Sequence edits in a nanobody against a Dyella Hpt domain-containing protein

Target, an Hpt domain-containing protein from Dyella sp.: MSPTNVNPASFARSAEVRKIFIRSCEADLRAILHAWEQQDKDDLLKRLHALKGALIVFRAGDAAALCEQFEEDLRKHSLPACEGALLQLDRALRDLIDSYQ

Starting nanobody, numbered sequentially rather than by an antibody scheme: DVQLVESGGGLVQPGGSLRLSCAASGRSISLYNMGWFRQAPGKAREFVVAIDRSGKTYDAVSLEGRFTISRDNAKNTVYLQINSLRPEDTAVYYCASQTLSSDGSLPEPENYAYWGQGTLVTVSS

Backbone model:
Amino acid sequence: MSPTNVNPASFARSAEVRKIFIRSCEADLRAILHAWEQQDKDDLLKRLHALKGALIVFRAGDAAALCEQFEEDLRKHSLPACEGALLQLDRALRDLIDSYQ
Amino acid sequence: DVQLVESGGGLVQPGGSLRLSCAASGRSISLYNMGWFRQAPGKAREFVVAIDRSGKTYDAVSLEGRFTISRDNAKNTVYLQINSLRPEDTAVYYCASQTLSSDGSLPEPENYAYWGQGTLVTVSS
């Protein structure tokens, strides 16, 4: 009886979980860009909150901090004023996605 | 939405060069996949070059690298540099943009949502 799963199959499952995470990040980025294009601030905030949670779990702290900053900016400012935060997050997510290839 | 206006077309000699501009307004182009297409009279619209949001470029192989796309985000403008012009390059040149969420193929005109009015390039001796 094993209380943990530390064999070689456990290591492979960690790699598979990372692939799922990256595909989820790709989908989230597309959804965020879509919400921005539609000027849907509420959907944008919802999606940023969910993405931030996943980024923290996978220890992508720099990208998670950008999500948080973007959320804060969206609560305080108009959408056009937040374009810089979107650009930073977009770059960070694409770099993250590319680093797992 | 994004509005696109091309300029810089005109009459040029074979072997000459031209730089076309595509001025964008309404939204910043820094997040968009952008492309150039052309259409000769009586012919189908043809892919020329594109640049994606990351700055990677894609060009039509048949055009032998004579067409170069670039983007100046500060001026919200996309450029098309055309070198070694040939009479067969005579066409209306169109600037186009995909939607922000697009992951469609860049050479396919069906994947572009925003189009300019076009600028005419005539190559004649």

All structures and changes in binding described here were predicted, not measured.

(1) Introducing L31F into CDR1 of the starting design gave looser predicted binding. The edit replaced a branched aliphatic side chain with a larger aromatic one. Neither sequence could be placed reliably on the target, so no contact explained the loss. The starting design remained the parent, the best design so far and the basis for the next variant.

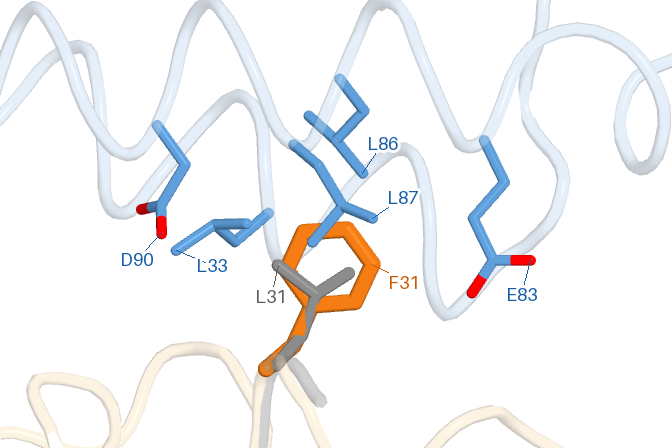
L31F near target L33, E83, L86, L87 and D90, with the old side chain in gray, the new one in orange and target residues in blue. In every panel, a dashed line is a polar contact in that particular model; the text counts only contacts that most of the models share.

(2) In the variant combining S28D in CDR1 with T99D in CDR3, the binder's modelled hold on the target was weaker. Both edits exchanged a small hydroxyl side chain for a negative charge. The binding position was again uncertain, and the loss could not be assigned to either edit. Neither was kept.

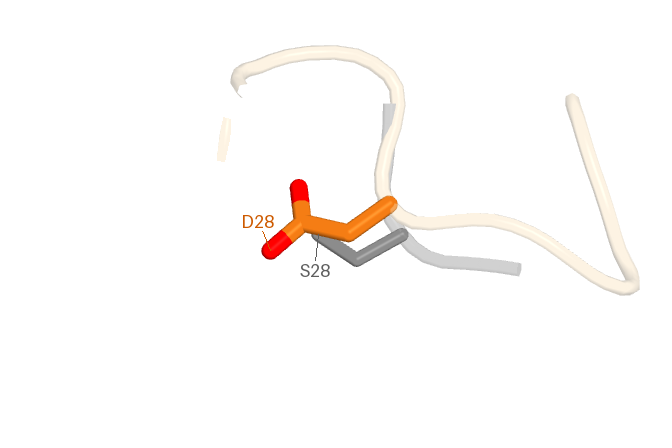
S28D, with the old binder laid onto the new pose and no target residue close enough to be drawn.

(3) The assessment of S54Y, in CDR2, was a large predicted gain in affinity. The parent had no well-defined binding position, but the variant did. Binder Y54 formed a hydrogen bond to target D90 and lay against D90 and R94. Tyrosine combines a broad ring with a hydroxyl that reaches much farther than that of serine, and this probably anchored the loop on the charged face of the target helix. The variant became the parent.

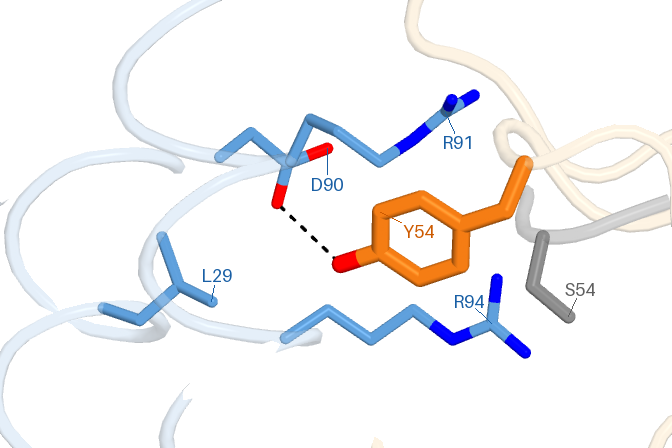
S54Y with target L29, D90, R91 and R94.

(4) In the variant carrying T99S and P107D, both in CDR3, the predicted interaction with the target was strengthened. Binder residue 99 only grazed target E37, whether threonine or serine, and residue 107 made no lasting contact before or after. The contacts therefore did not explain the gain, although removing a methyl branch and a rigid proline may have let the loop settle differently. Both edits were carried forward, their separate contributions unknown.

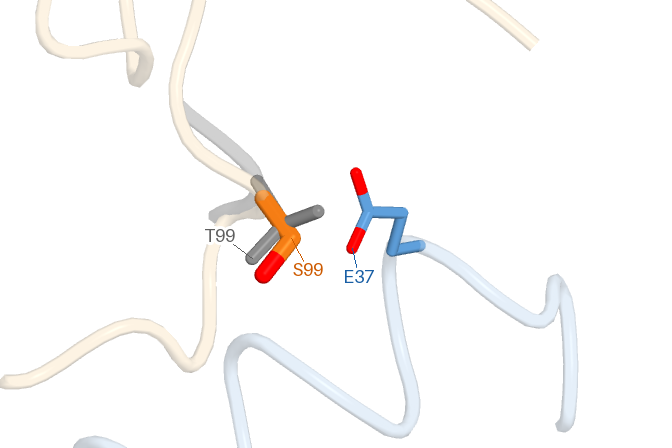
T99S with target E37.

(5) The consequence of R27G in CDR1 together with Y114R in CDR3 was weakened binding in the model. Binder R27 had rested against target E37 and hydrogen-bonded to its backbone, whereas glycine made no persistent contact. Binder Y114 had also hydrogen-bonded to E37, but its replacement hardly reached that residue, despite the complementary charge. Elsewhere, binder Y32 lost its hydrogen bond to E37 and binder L31 its contact with target D90. Thinning the network around E37 was the likely cause, and the parent was retained.

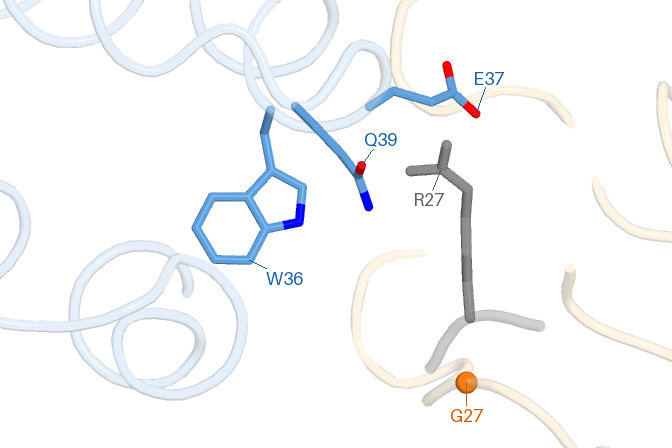
R27G with target W36, E37 and Q39.

(6) When S28D in CDR1 and Y114F in CDR3 were introduced, predicted binding became much looser. In the parent, binder S28 hydrogen-bonded to target E83 and binder Y114 to target E37; the variant could no longer be positioned with confidence. Aspartate would put a negative charge beside E83, and phenylalanine lacks the hydroxyl needed to bond to E37. Either could have contributed, and both were discarded.

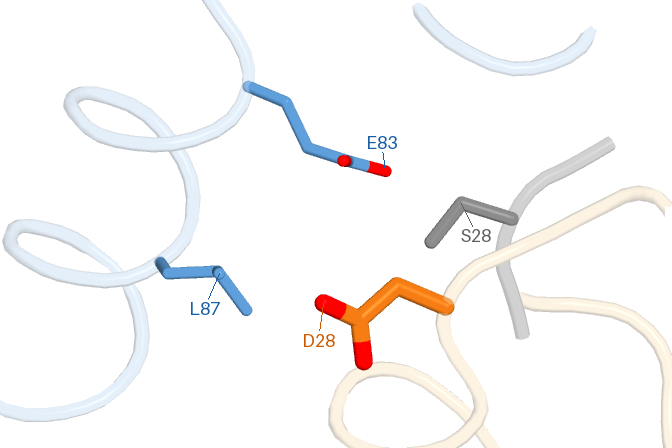
S28D with target E83 and L87.

(7) In the L31W variant, the binder's computed hold on the target was much weaker. Binder L31, in CDR1, had nestled against target L86, L87 and D90. Tryptophan kept those contacts and also reached target E83, forming a hydrogen bond to it. However, binder S28 lost its own bond to E83, and binder S30 lost contact with L87. The bulky ring probably displaced the neighbouring loop residues, a reading consistent with the earlier loss for phenylalanine. Leucine was retained.

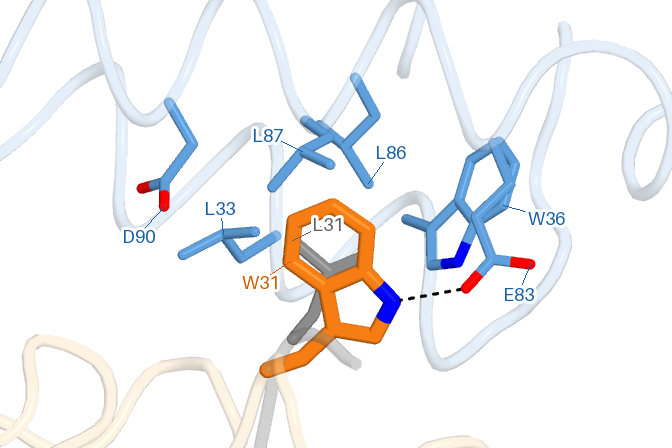
L31W with target L33, W36, E83, L86, L87 and D90.

(8) The assessment of S28T in CDR1 combined with Y54F in CDR2 was a large predicted loss of affinity. In the parent, binder S28 bonded to target E83, while binder Y54 bonded to target D90 and lay across D90, R91 and R94. The variant had no reliable placement. Phenylalanine removed the hydroxyl that bonded to D90, while threonine kept a hydroxyl but added a methyl group. Loss of the tyrosine bond was a plausible cause, but the edits were not separated. Neither was kept.

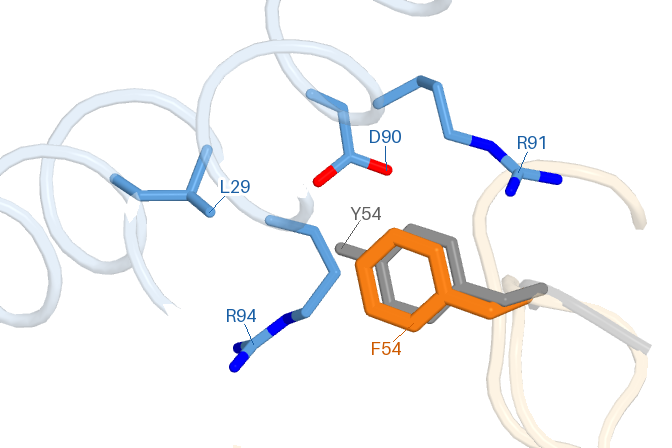
Y54F with target L29, D90, R91 and R94, the variant laid onto the earlier design's pose.

(9) In the S101G variant, the modelled interaction with the target was strengthened. Binder S101, in CDR3, had pressed against target H34, whereas glycine only brushed target R30, L33 and H34. No new bond accounted for the gain. Glycine takes up less room and permits more backbone conformations, which may have let the loop fit this helix more comfortably. The variant became the parent.

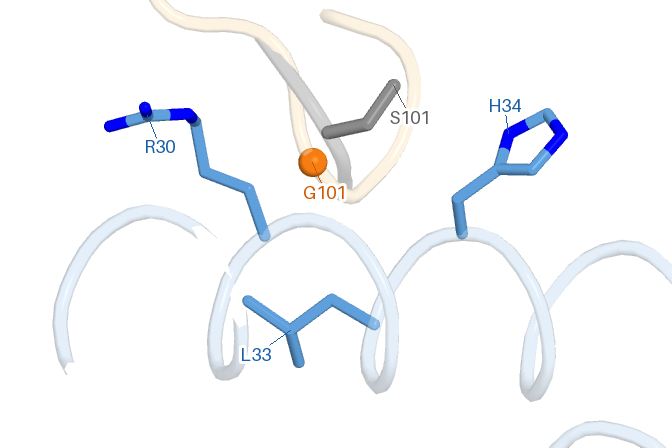
S101G with target R30, L33 and H34.

(10) The consequence of G101P and D103I, both in CDR3, was greatly weakened predicted binding. Proline made firmer contact with target R30 and H34 than glycine had, but isoleucine scarcely touched R30, against which binder D103 had rested. Binder R27 gained a salt bridge to target E37, while binder Y32 lost its packing there. Stiffening the loop, removing a negative charge beside R30, or both could explain the loss. The parent was retained.

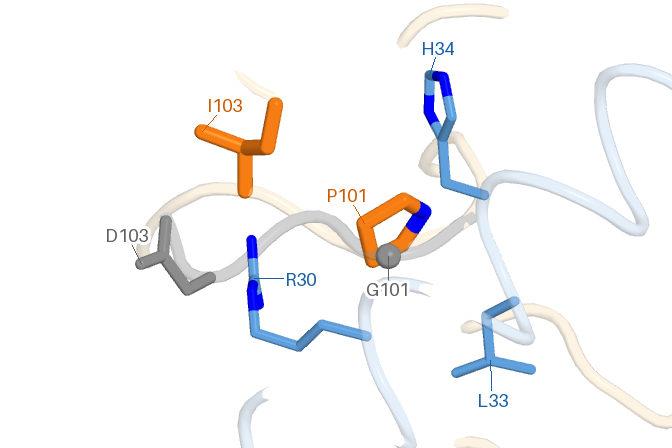
G101P and D103I with target R30, L33 and H34.

(11) Introducing L100V into CDR3 gave much looser computed binding. Binder L100 had contacted target L33 and E37 and hydrogen-bonded to E37 through its own backbone. Valine kept both contacts but not that bond. Binder R27 exchanged its packing and its bond to the E37 backbone for a salt bridge, and binder Y32 no longer lay against E37. The shorter side chain, branched closer to the backbone, probably shifted the loop and disturbed this cluster. The edit was discarded.

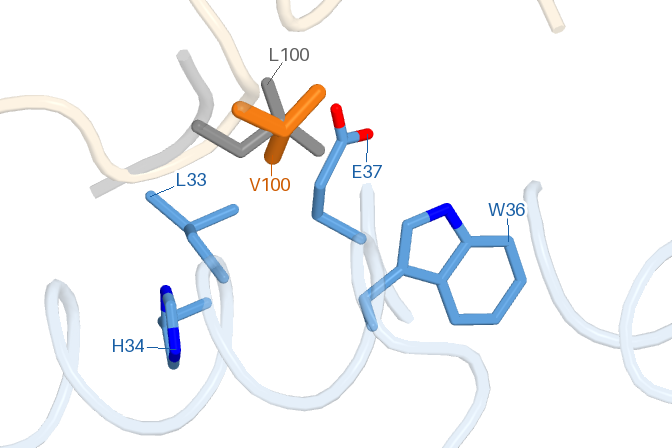
L100V with target L33, H34, W36 and E37.

(12) In the L100R variant, the binder's predicted hold on the target was much weaker. Arginine formed salt bridges to target E37 and E83, but lost the leucine's contact with target L33 and its backbone bond to E37. Binder R27 rearranged as in the valine variant, and binder S28 lost its bond to E83. Together, the two substitutions suggested that the shape of leucine and the hydrogen bonds it supported mattered more than added charge pairs. L100 was retained.

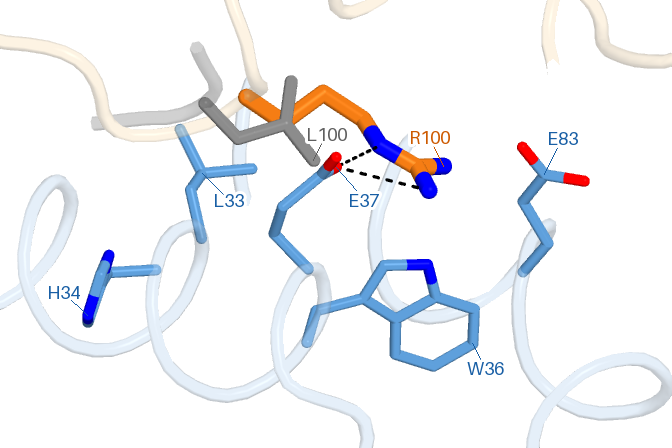
L100R with target L33, H34, W36, E37 and E83.

(13) The assessment of S30A, in CDR1, was no real difference in predicted affinity. Serine and alanine at this binder position both sat against target L87. The hydroxyl thus appeared dispensable, as would suit a contact with a nonpolar side chain. The parent was unchanged.

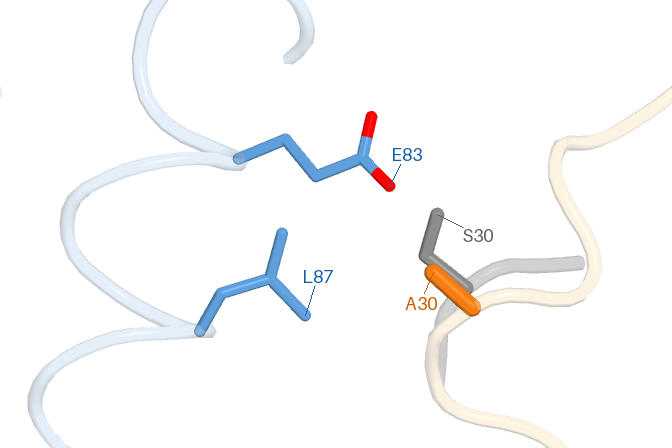
S30A with target E83 and L87.

(14) In the variant with R53W in CDR2 and S99N in CDR3, the modelled interaction was greatly weakened. Binder R53 had lain against target D90 and formed a salt bridge with it, whereas binder S99 had only skimmed target E37. The variant had no dependable binding position. Replacing the positive charge with a bulky neutral ring was the more obvious explanation, although an effect of asparagine could not be excluded. Both edits were discarded.

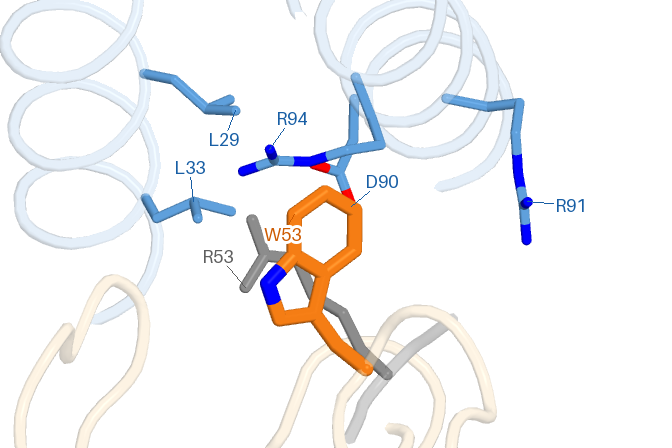
R53W with target L29, L33, D90, R91 and R94, the variant laid onto the earlier design's pose.

(15) The consequence of Q98R, in CDR3, was essentially preserved binding in the model. Neither glutamine nor arginine at this binder position engaged the target consistently, so the added charge apparently found no partner there. The edit was not carried forward.

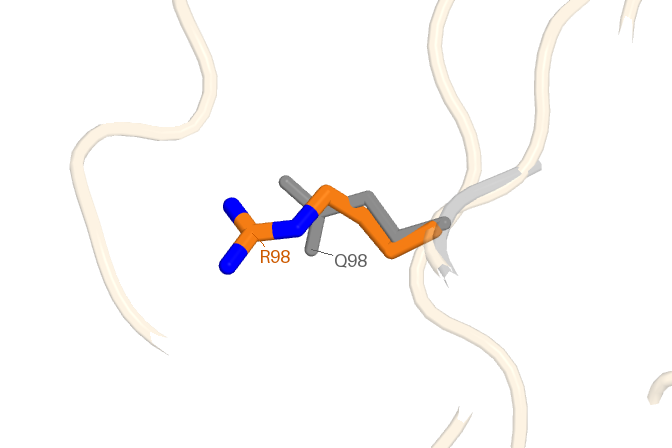
Q98R, with no target residue close enough to be drawn.

(16) When S30A and L31I were introduced together in CDR1, predicted binding became tighter. Binder A30 kept the contact with target L87, and binder I31 met the same target residues as leucine had in the parent: L33, L86, L87 and D90. Binder Y32 lost its packing against target E37 and binder Y114 its hydrogen bond there, so the contacts did not explain the gain. Because S30A alone had been neutral in the same parent, L31I was probably responsible, alone or in concert with it. Isoleucine may have fitted the leucine patch better without adding bulk. Both edits were kept.

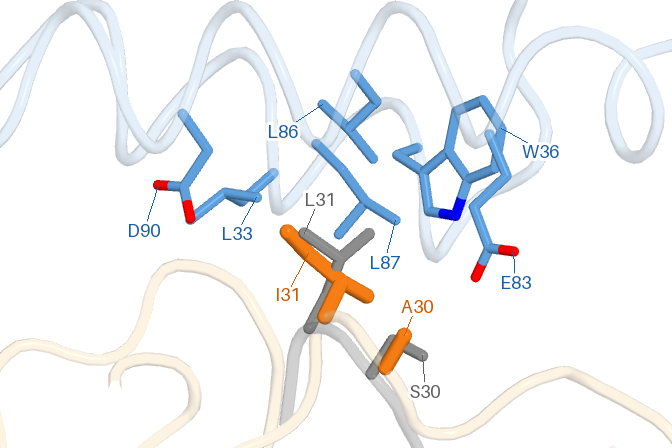
L31I and S30A with target L33, W36, E83, L86, L87 and D90.

This last variant was the best design overall. It carried S30A, L31I, S54Y, T99S, S101G and P107D, had a confidently modelled interface, and was predicted to bind far better than the starting design.

Final design: DVQLVESGGGLVQPGGSLRLSCAASGRSIAIYNMGWFRQAPGKAREFVVAIDRYGKTYDAVSLEGRFTISRDNAKNTVYLQINSLRPEDTAVYYCASQSLGSDGSLDEPENYAYWGQGTLVTVSS

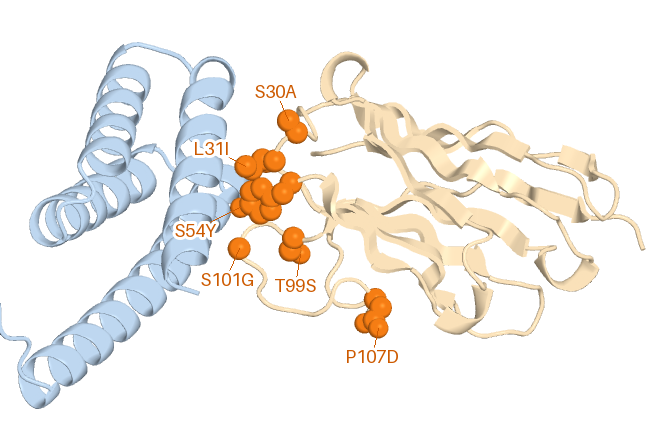
The final complex, with the target in pale blue, the binder in pale orange and side chains that differ from the start as orange spheres.

The predictions favored a binder that covered the target's helical patch of L33, L86 and L87 with aliphatic side chains and supplied polar partners to the surrounding acidic residues. On the nonpolar patch, they favored isoleucine at binder position 31, leucine at 100 and a small residue at 30. Target D90 was held by binder Y54, the clearest single gain, and by the positive charge of binder R53. Target E37 was hydrogen-bonded by binder R27, Y32 and the L100 backbone, and target E83 by binder S28. Beside target R30 and H34, the favored design had glycine at binder position 101 and aspartate at 103.

The predictions disfavored aromatic bulk at binder position 31 and valine or arginine at 100. Variants that altered binder R27, S28, R53, Y54 or D103, or put proline at 101, also fared worse, though each of these was tested only alongside another edit. Extra salt bridges or hydrogen bonds were not favored when they came at the expense of the existing fit around target E37 and E83.